# Side-chain swaps in a minibinder against a Theileria orientalis protein

The starting design is a 79-residue minibinder that lays two helices against the ubiquinol-cytochrome c chaperone domain-containing protein of Theileria orientalis. All structures and binding outcomes described here are computed, not measured.

Target sequence, possibly a single domain: MEKVHPFMLICNTRTETPQYMEYFSLEFNNQTSKLLFTILHIWFIHRGFHRNNLETRKMLIWEHLWDRMRDILIASGGDSDTYERKLVDMQSRTFGLCLSFDEAFDFYNENGDPKMIKKIISRAFYNSENDGYGSENVDRLTFYSIMMESFMTQLPKRELKYGLFQWLVS

Starting binder: MKSEKKKKKAKKKSSEFFKELWEMLRELRKLVKKERAKNDDDDDDDDDDDEQRKIRKAFQEIAKQFQKYFEEFIKLIEQ

Structure prediction before any mutation:
């Protein structure tokens, strides 16, 4: 069995601990904010797997996220037609967001300019309407995201593949 | 009330924190980019243990500083 559970546990720890979301001024009791924060952490791990051509692990970690989305929708109530349509929409939005992250981080890694990352984070997490207030929050989350993406993509393949490392921040 | 003075001190400390951290991150990016240019070979059998150790230490140091200021921020919020 391929090992994706340690990375999923780390993601859960962050999304279920209010202090991390509070540091980034994300509402802990808002399901959309929690989901976006979870998507971000799954994406960090995805970047590591992608860099190292770990295609099966890539597929499995996203399938785990889809299962969690389904559980969230079922727990919210409503009928099966409604939550299935919402799940498809959420998957489509997640895919679009991750492609935007890929482009923005590739630009930063090549040019050292985080402008594109800040735009995506401001839009996705802070609804760009928080320009003045959100600039410090955007800086905090952008810095965190660059640090985490860089760490995941620079792990030696063996350490990443088998989970043989300590998480940078606890 | 003394909350305004406390906020001013916290804001100044946060601004200095970000300046230091962003400089560390820029240096980290340069180190990583240089290592990637060396490792455009077909595998990782080139024993770059010194460079990997340097990168690992840089990540550990930047994470240590981030964790320190994260914990200070949490203490201020929870009071």
């Amino acid at each position: 069995m391929e090992k994706v559970h340690p990375f999923m546990l780390i993601c859960n720890t962050r999304t279920e601990t209010p202090q991390y979301m509070e540091y980034f001024s994300l509402e802990f009791n808002n399901q959309t904010s929690k989901l976006l924060f979870t998507i971000l952490h799954i994406w960090f791990i995805h970047r590591g797997f992608h860099r190292n051509n770990l295609e099966t692990r890539k597929m499995l970690i996203w399938e785990h996220l889809w299962d969690r989305m389904r559980d969230i929708l079922i727990a919210s109530g409503g009928d099966s037609d409604t939550y299935e349509r919402k799940l498809v929409d959420m998957q489509s939005r997640t895919f679009g967001l991750c492609l935007s992250f890929d482009e923005a981080f590739d630009f930063y890694n090549e040019n050292g300019d985080p402008k594109m990352i800040k735009k995506i984070i401001s839009r996705a997490f802070y609804n760009s309407e928080n320009d003045g207030y959100g600039s410090e929050n955007v800086d905090r989350l952008t810095f965190y995201s660059i640090m985490m993406e860089s760490f995941m993509t620079q792990l030696p393949k063996r350490e990443l593949k088998y989970g043989l490392f300590q998480w940078l921040v606890s | 009330m003394k909350s305004e003075k406390k906020k001013k001190k916290a804001k100044k400390k946060s601004s200095e924190f970000f300046k230091e951290l962003w400089e560390m991150l820029r240096e980290l990016r340069k180190l990583v980019k240089k290592e990637r240019a060396k490792n455009d070979d077909d595998d990782d059998d080139d024993d770059d243990d010194d460079e990997q150790r340097k990168i690992r230490k840089a990540f550990q140091e930047i994470a240590k500083q981030f964790q320190k200021y994260f914990e200070e921020f949490i203490k201020l919020i929870e009071q």

Binder L21, W22, L25, I62 and F66 gather around a hydrophobic patch formed by target F143, I146 and M147. On one side, binder R29 reaches target Y108 and its neighbours; on the other, binder F70 and F73 meet target Y23.

## Design 1: positions 63, 70, 73 and 74

The swaps are A to L at position 63, F to D at 70, F to W at 73 and I to L at 74. The alanine touches target L168, and the others lie around target Q19 and Y23. This design ranks far lower than the start, with no reliable placement. A carboxylate against aromatic rings may be costly, but no swap is isolated.

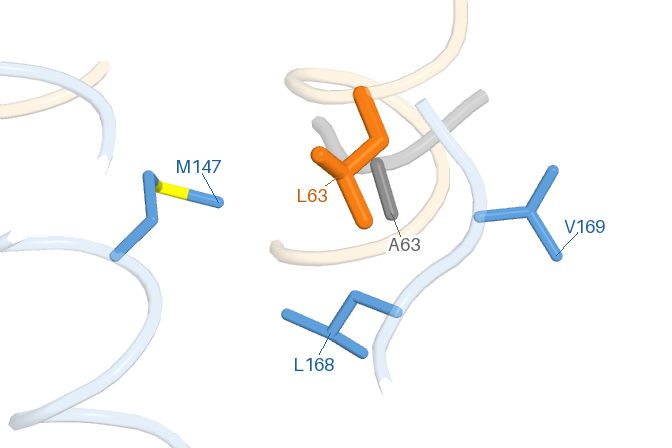
A to L at position 63 near target M147, L168 and V169, with the old side chain gray, the new one orange and target residues blue. Dashes in these pictures mark polar contacts in a single prediction; the text goes by what most predictions agree on, which may be fewer bonds.

## Design 2: position 22

W to K at position 22 replaces a ring lying against target P114, K118, T142, F143 and I146. The result is expected to be a much weaker binder, and its pose is uncertain. Lysine probably cannot cover this broad, mostly nonpolar surface, and it brings like charge toward target K118.

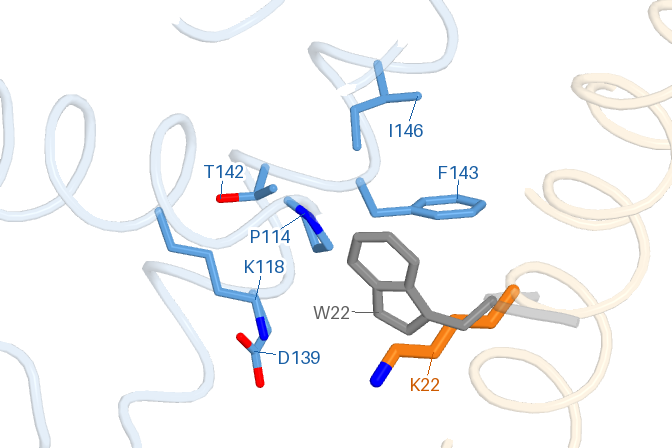
W to K at position 22 beside target P114, K118, F143 and I146.

## Design 3: position 66

F to K at position 66 alters a residue nestled among target Y23, F143, Y144, M147 and V169. It underperforms severely in silico. No dependable pose emerges, plausibly because a charge replaces a ring in hydrophobic surroundings.

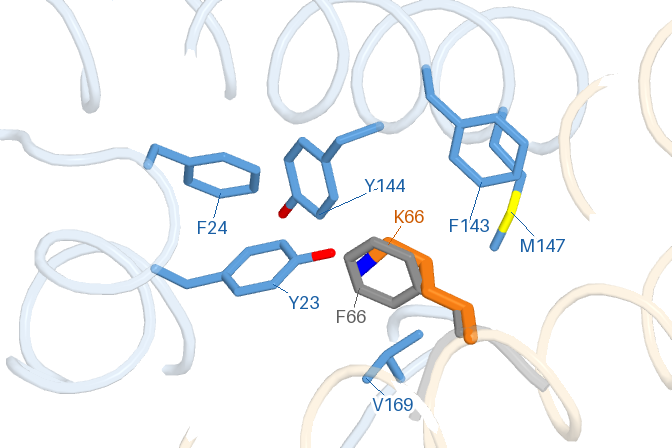
F to K at position 66 among target Y23, F143, Y144 and M147.

## Design 4: positions 18 and 59

F to E at position 18 accompanies F to L at 59. The first ring rests on target D139 and R140, the second on target S150, F151, Q154 and L168. The pair ranks higher and becomes the working design.

Binder E18 only grazes target R140, while binder L59 retains target S150 and F151. Among other gains, binder K33 forms a salt bridge with target E110. Glutamate may suit its charged neighbourhood, though either swap could be responsible.

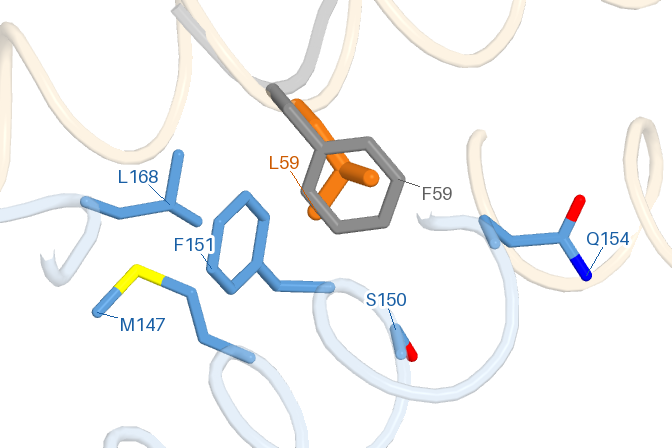
F to L at position 59 near target S150, F151, Q154 and L168.

## Design 5: position 66

F to H at position 66 changes the ring seated among target Y23, F24, F143, Y144, M147 and V169. The ranking hardly moves, and phenylalanine stays. Histidine keeps target Y23, F143 and M147 and hydrogen-bonds to the tyrosine. Set beside lysine, this suggests that some polarity is acceptable in a flat, largely neutral ring.

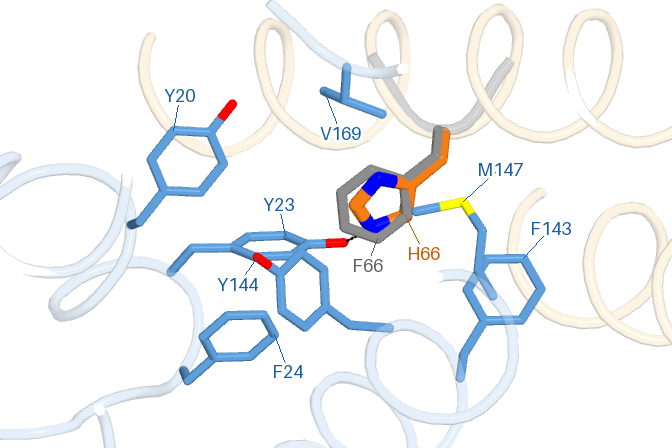
F to H at position 66 with target Y23, F143 and M147.

## Design 6: position 36

R to H at position 36 replaces an arginine touching the similarly charged target R51. Predicted affinity is about the same, so the swap is not kept. Histidine hydrogen-bonds to target R51, but trading repulsion for this bond apparently matters little.

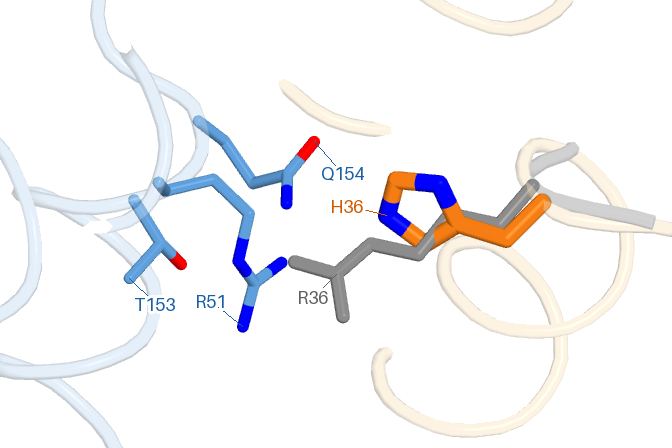
R to H at position 36 near target R51, T153 and Q154.

## Design 7: position 62

I to H at position 62 changes a side chain pressed against target F143 and M147. This is expected to reduce affinity sharply, and the binder cannot be placed with confidence. A polar ring likely fits poorly where branched hydrocarbon covers the central patch.

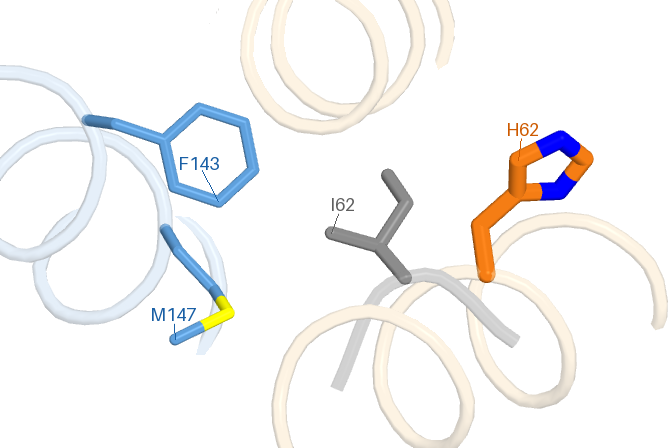
I to H at position 62 by target F143 and M147, with the variant overlaid on the earlier pose.

## Design 8: positions 52, 55, 66 and 77

This design combines Q to T at position 52, I to K at 55, F to L at 66 and I to K at 77. Beforehand, the first two lie by target Q154, binder F66 occupies the central patch, and binder I77 brushes target E22. The combination ranks far worse.

The pose shifts, positions 52 and 55 disengage, and the leucine holds only target F143 and M147. Losing the ring may contribute, although the swaps cannot be separated.

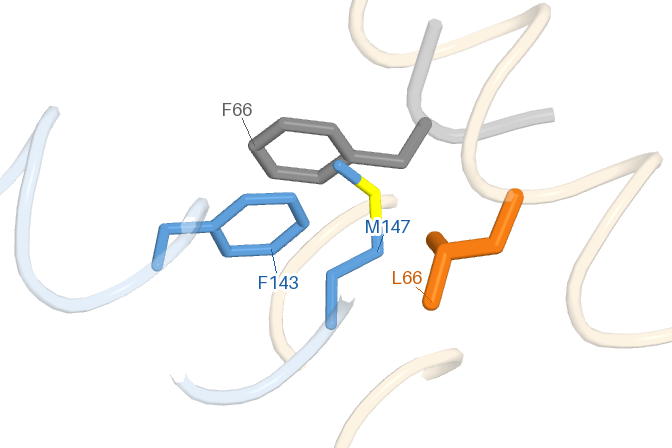
F to L at position 66 by target F143 and M147, with the old binder overlaid on the new pose.

## Design 9: positions 52 and 73

Q to M at position 52 and F to W at 73 replace a faint contact with target Q154 and a ring on target Y23. The design ranks level with the working design and is set aside. Methionine settles against target Q154 and tryptophan adds target E22, perhaps offset by contacts lost with target R51 and Q19.

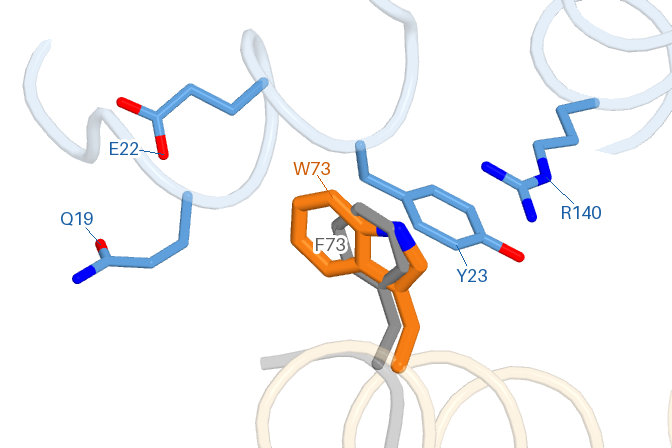
F to W at position 73 beside target E22 and Y23.

## Design 10: position 63

A to G at position 63 removes a methyl group touching target L168. The swap is expected to enhance affinity and is carried forward. Glycine merely skims target M147, L168 and V169, so the contacts do not explain the gain; relief of crowding is one possibility.

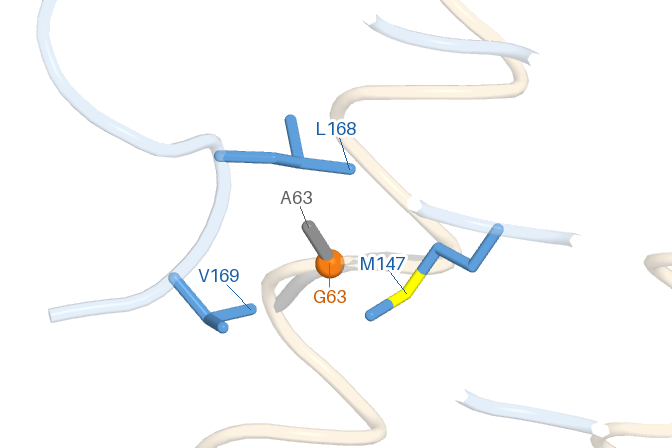
A to G at position 63 near target M147, L168 and V169.

## Design 11: positions 17, 29, 73 and 74

The swaps are F to P at position 17, R to F at 29, F to Y at 73 and I to N at 74. Binder F17 has no lasting contact, binder R29 hydrogen-bonds to the backbone of target Y108, N109 and E110, and the other two touch target Y23 and Q19. This design outperforms the working design in silico and replaces it.

Binder F29 lies along target Y108 through G112, the tyrosine adds target R140, the asparagine keeps target Q19, and the proline remains unengaged. Ring packing may substitute for the backbone hydrogen bonds, but credit belongs to the set.

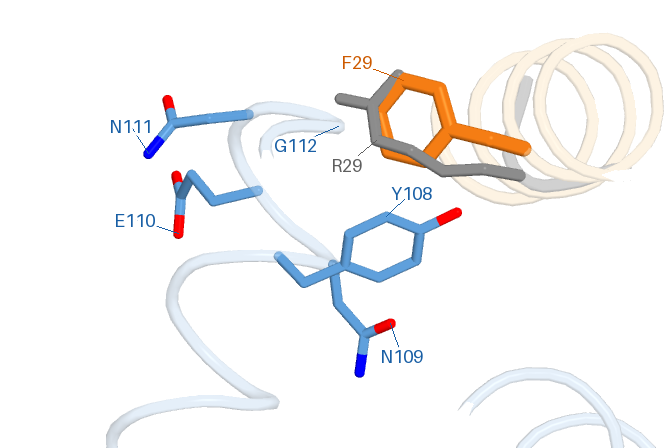
R to F at position 29 along target Y108 through G112.

## Design 12: positions 11, 18, 63 and 70

Here K to D at position 11 joins E to F at 18, G to P at 63 and F to R at 70. The outgoing residues respectively touch target E136, form a salt bridge with target R140, skim the area of target L168, and cover target Q19, Y20 and Y23. A much weaker binder is expected.

In a shifted pose, aspartate disengages and arginine keeps only target Y23. Phenylalanine meets target D139, R140 and F143, and proline meets target M147 and L168. Lost charge pairing, reduced packing and a proline-distorted helix could all contribute.

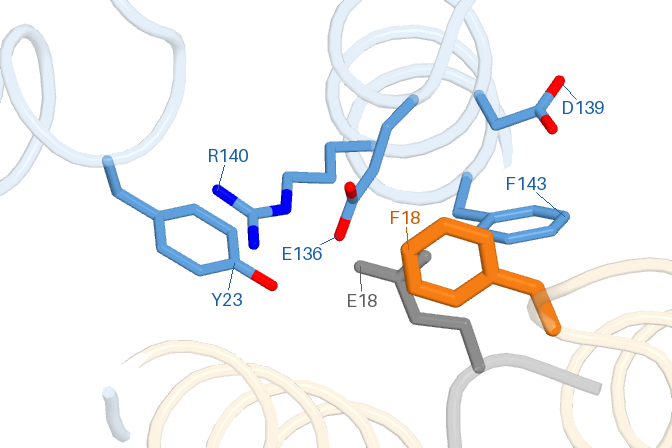
E to F at position 18 near target D139, R140 and F143.

## Design 13: positions 52 and 70

Q to H at position 52 changes a now unengaged residue, and F to M at 70 replaces the ring on target Q19, Y20 and Y23. The ranking is essentially unchanged, and neither is kept. Histidine brushes target Q154, while methionine retains both target tyrosines, suggesting that a flexible hydrophobic chain can serve here.

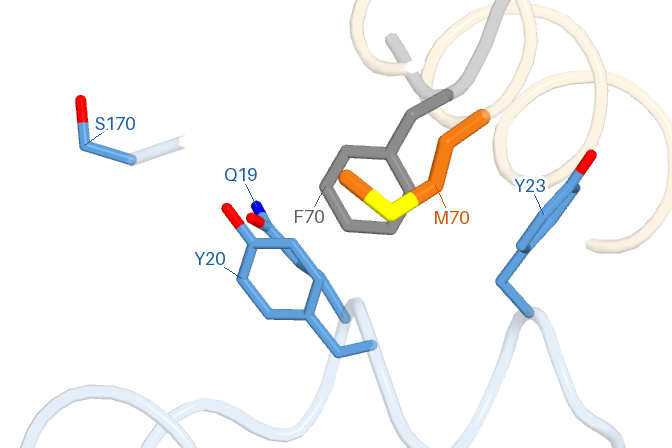
F to M at position 70 beside target Q19, Y20 and Y23.

## Design 14: positions 25, 29, 55 and 59

L to Y at position 25 comes with F to L at 29, I to N at 55 and L to Y at 59. Binder L25 touches target F143 and I146, binder F29 follows target Y108 through G112, and the other two share target Q154. The design ranks far lower and lacks a trustworthy pose. The tyrosines may crowd the interface, but the cause is unresolved.

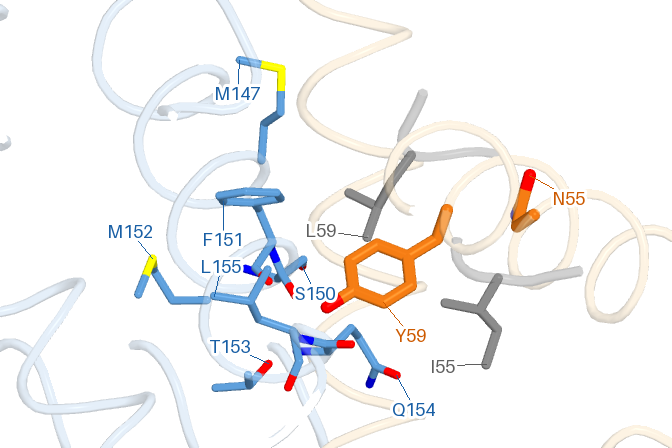
L to Y at position 59 and I to N at 55 near target S150, F151 and Q154, with the variant overlaid on the earlier pose.

## Design 15: position 25

L to F at position 25 enlarges the residue on target F143 and I146. It ranks worse, so leucine stays. The ring adds target M147, but binder F29 loses target Y108, suggesting that extra bulk disturbs neighbouring packing.

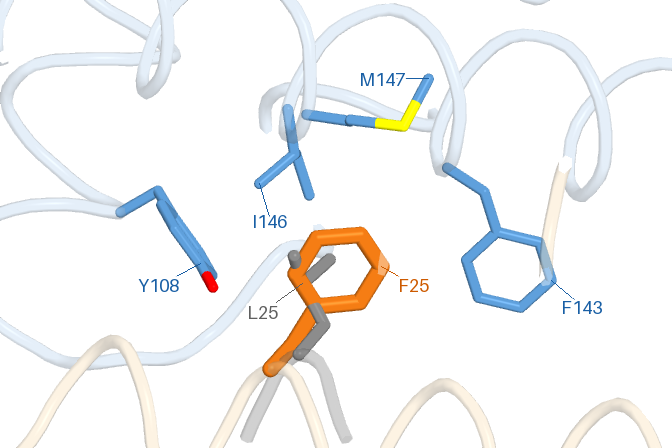
L to F at position 25 among target Y108, F143, I146 and M147.

## Design 16: position 10

A to E at position 10 adds charge at a site with no persistent target contact. No appreciable change in affinity is expected, and alanine is retained. Glutamate also finds no steady partner, which probably explains the indifference.

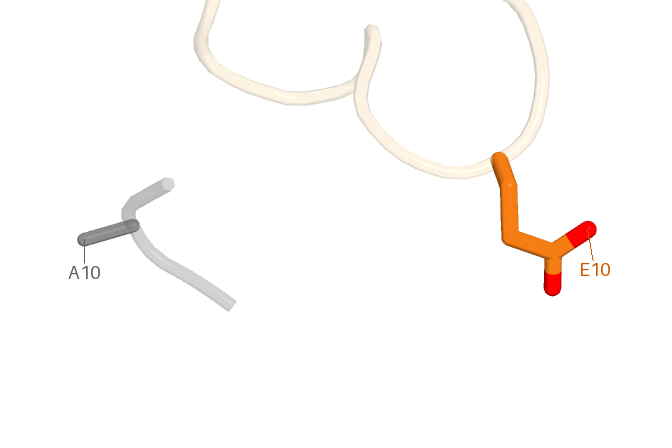
A to E at position 10, with the old binder overlaid on the new pose and no target residue near enough to draw.

## What the predictions favor

Design 11 is best overall, ranking far higher than the start with a confidently predicted interface. It carries P17, E18, F29, L59, G63, Y73 and N74.

Final binder: MKSEKKKKKAKKKSSEPEKELWEMLRELFKLVKKERAKNDDDDDDDDDDDEQRKIRKALQEIGKQFQKYFEEYNKLIEQ

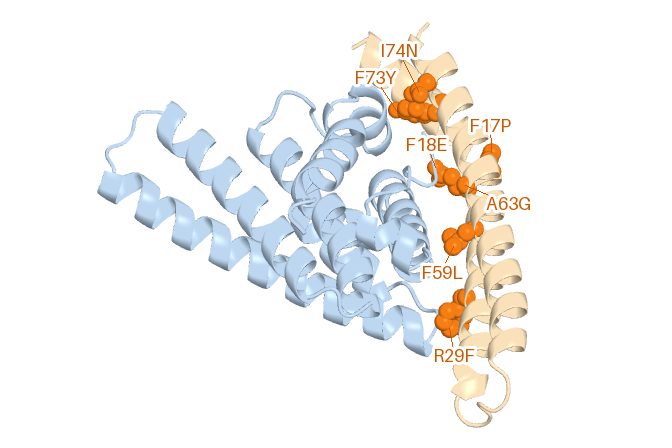
The final complex, with the target pale blue, the binder pale orange and side chains changed from the start as orange spheres.

The predictions favor a hydrophobic core over target F143, I146 and M147: tryptophan at binder position 22, leucine rather than a larger ring at 25, isoleucine at 62, and a flat ring at 66, where histidine also serves. Glycine is preferred to alanine at binder position 63, and position 70 accepts phenylalanine or methionine.

Around this core, grouped swaps support binder E18 near target R140, binder F29 along target Y108 through G112, and binder L59 on target F151, without establishing their separate value. The predictions disfavor lysine at binder positions 22 and 66, histidine at 62 and, less certainly, charge at 70.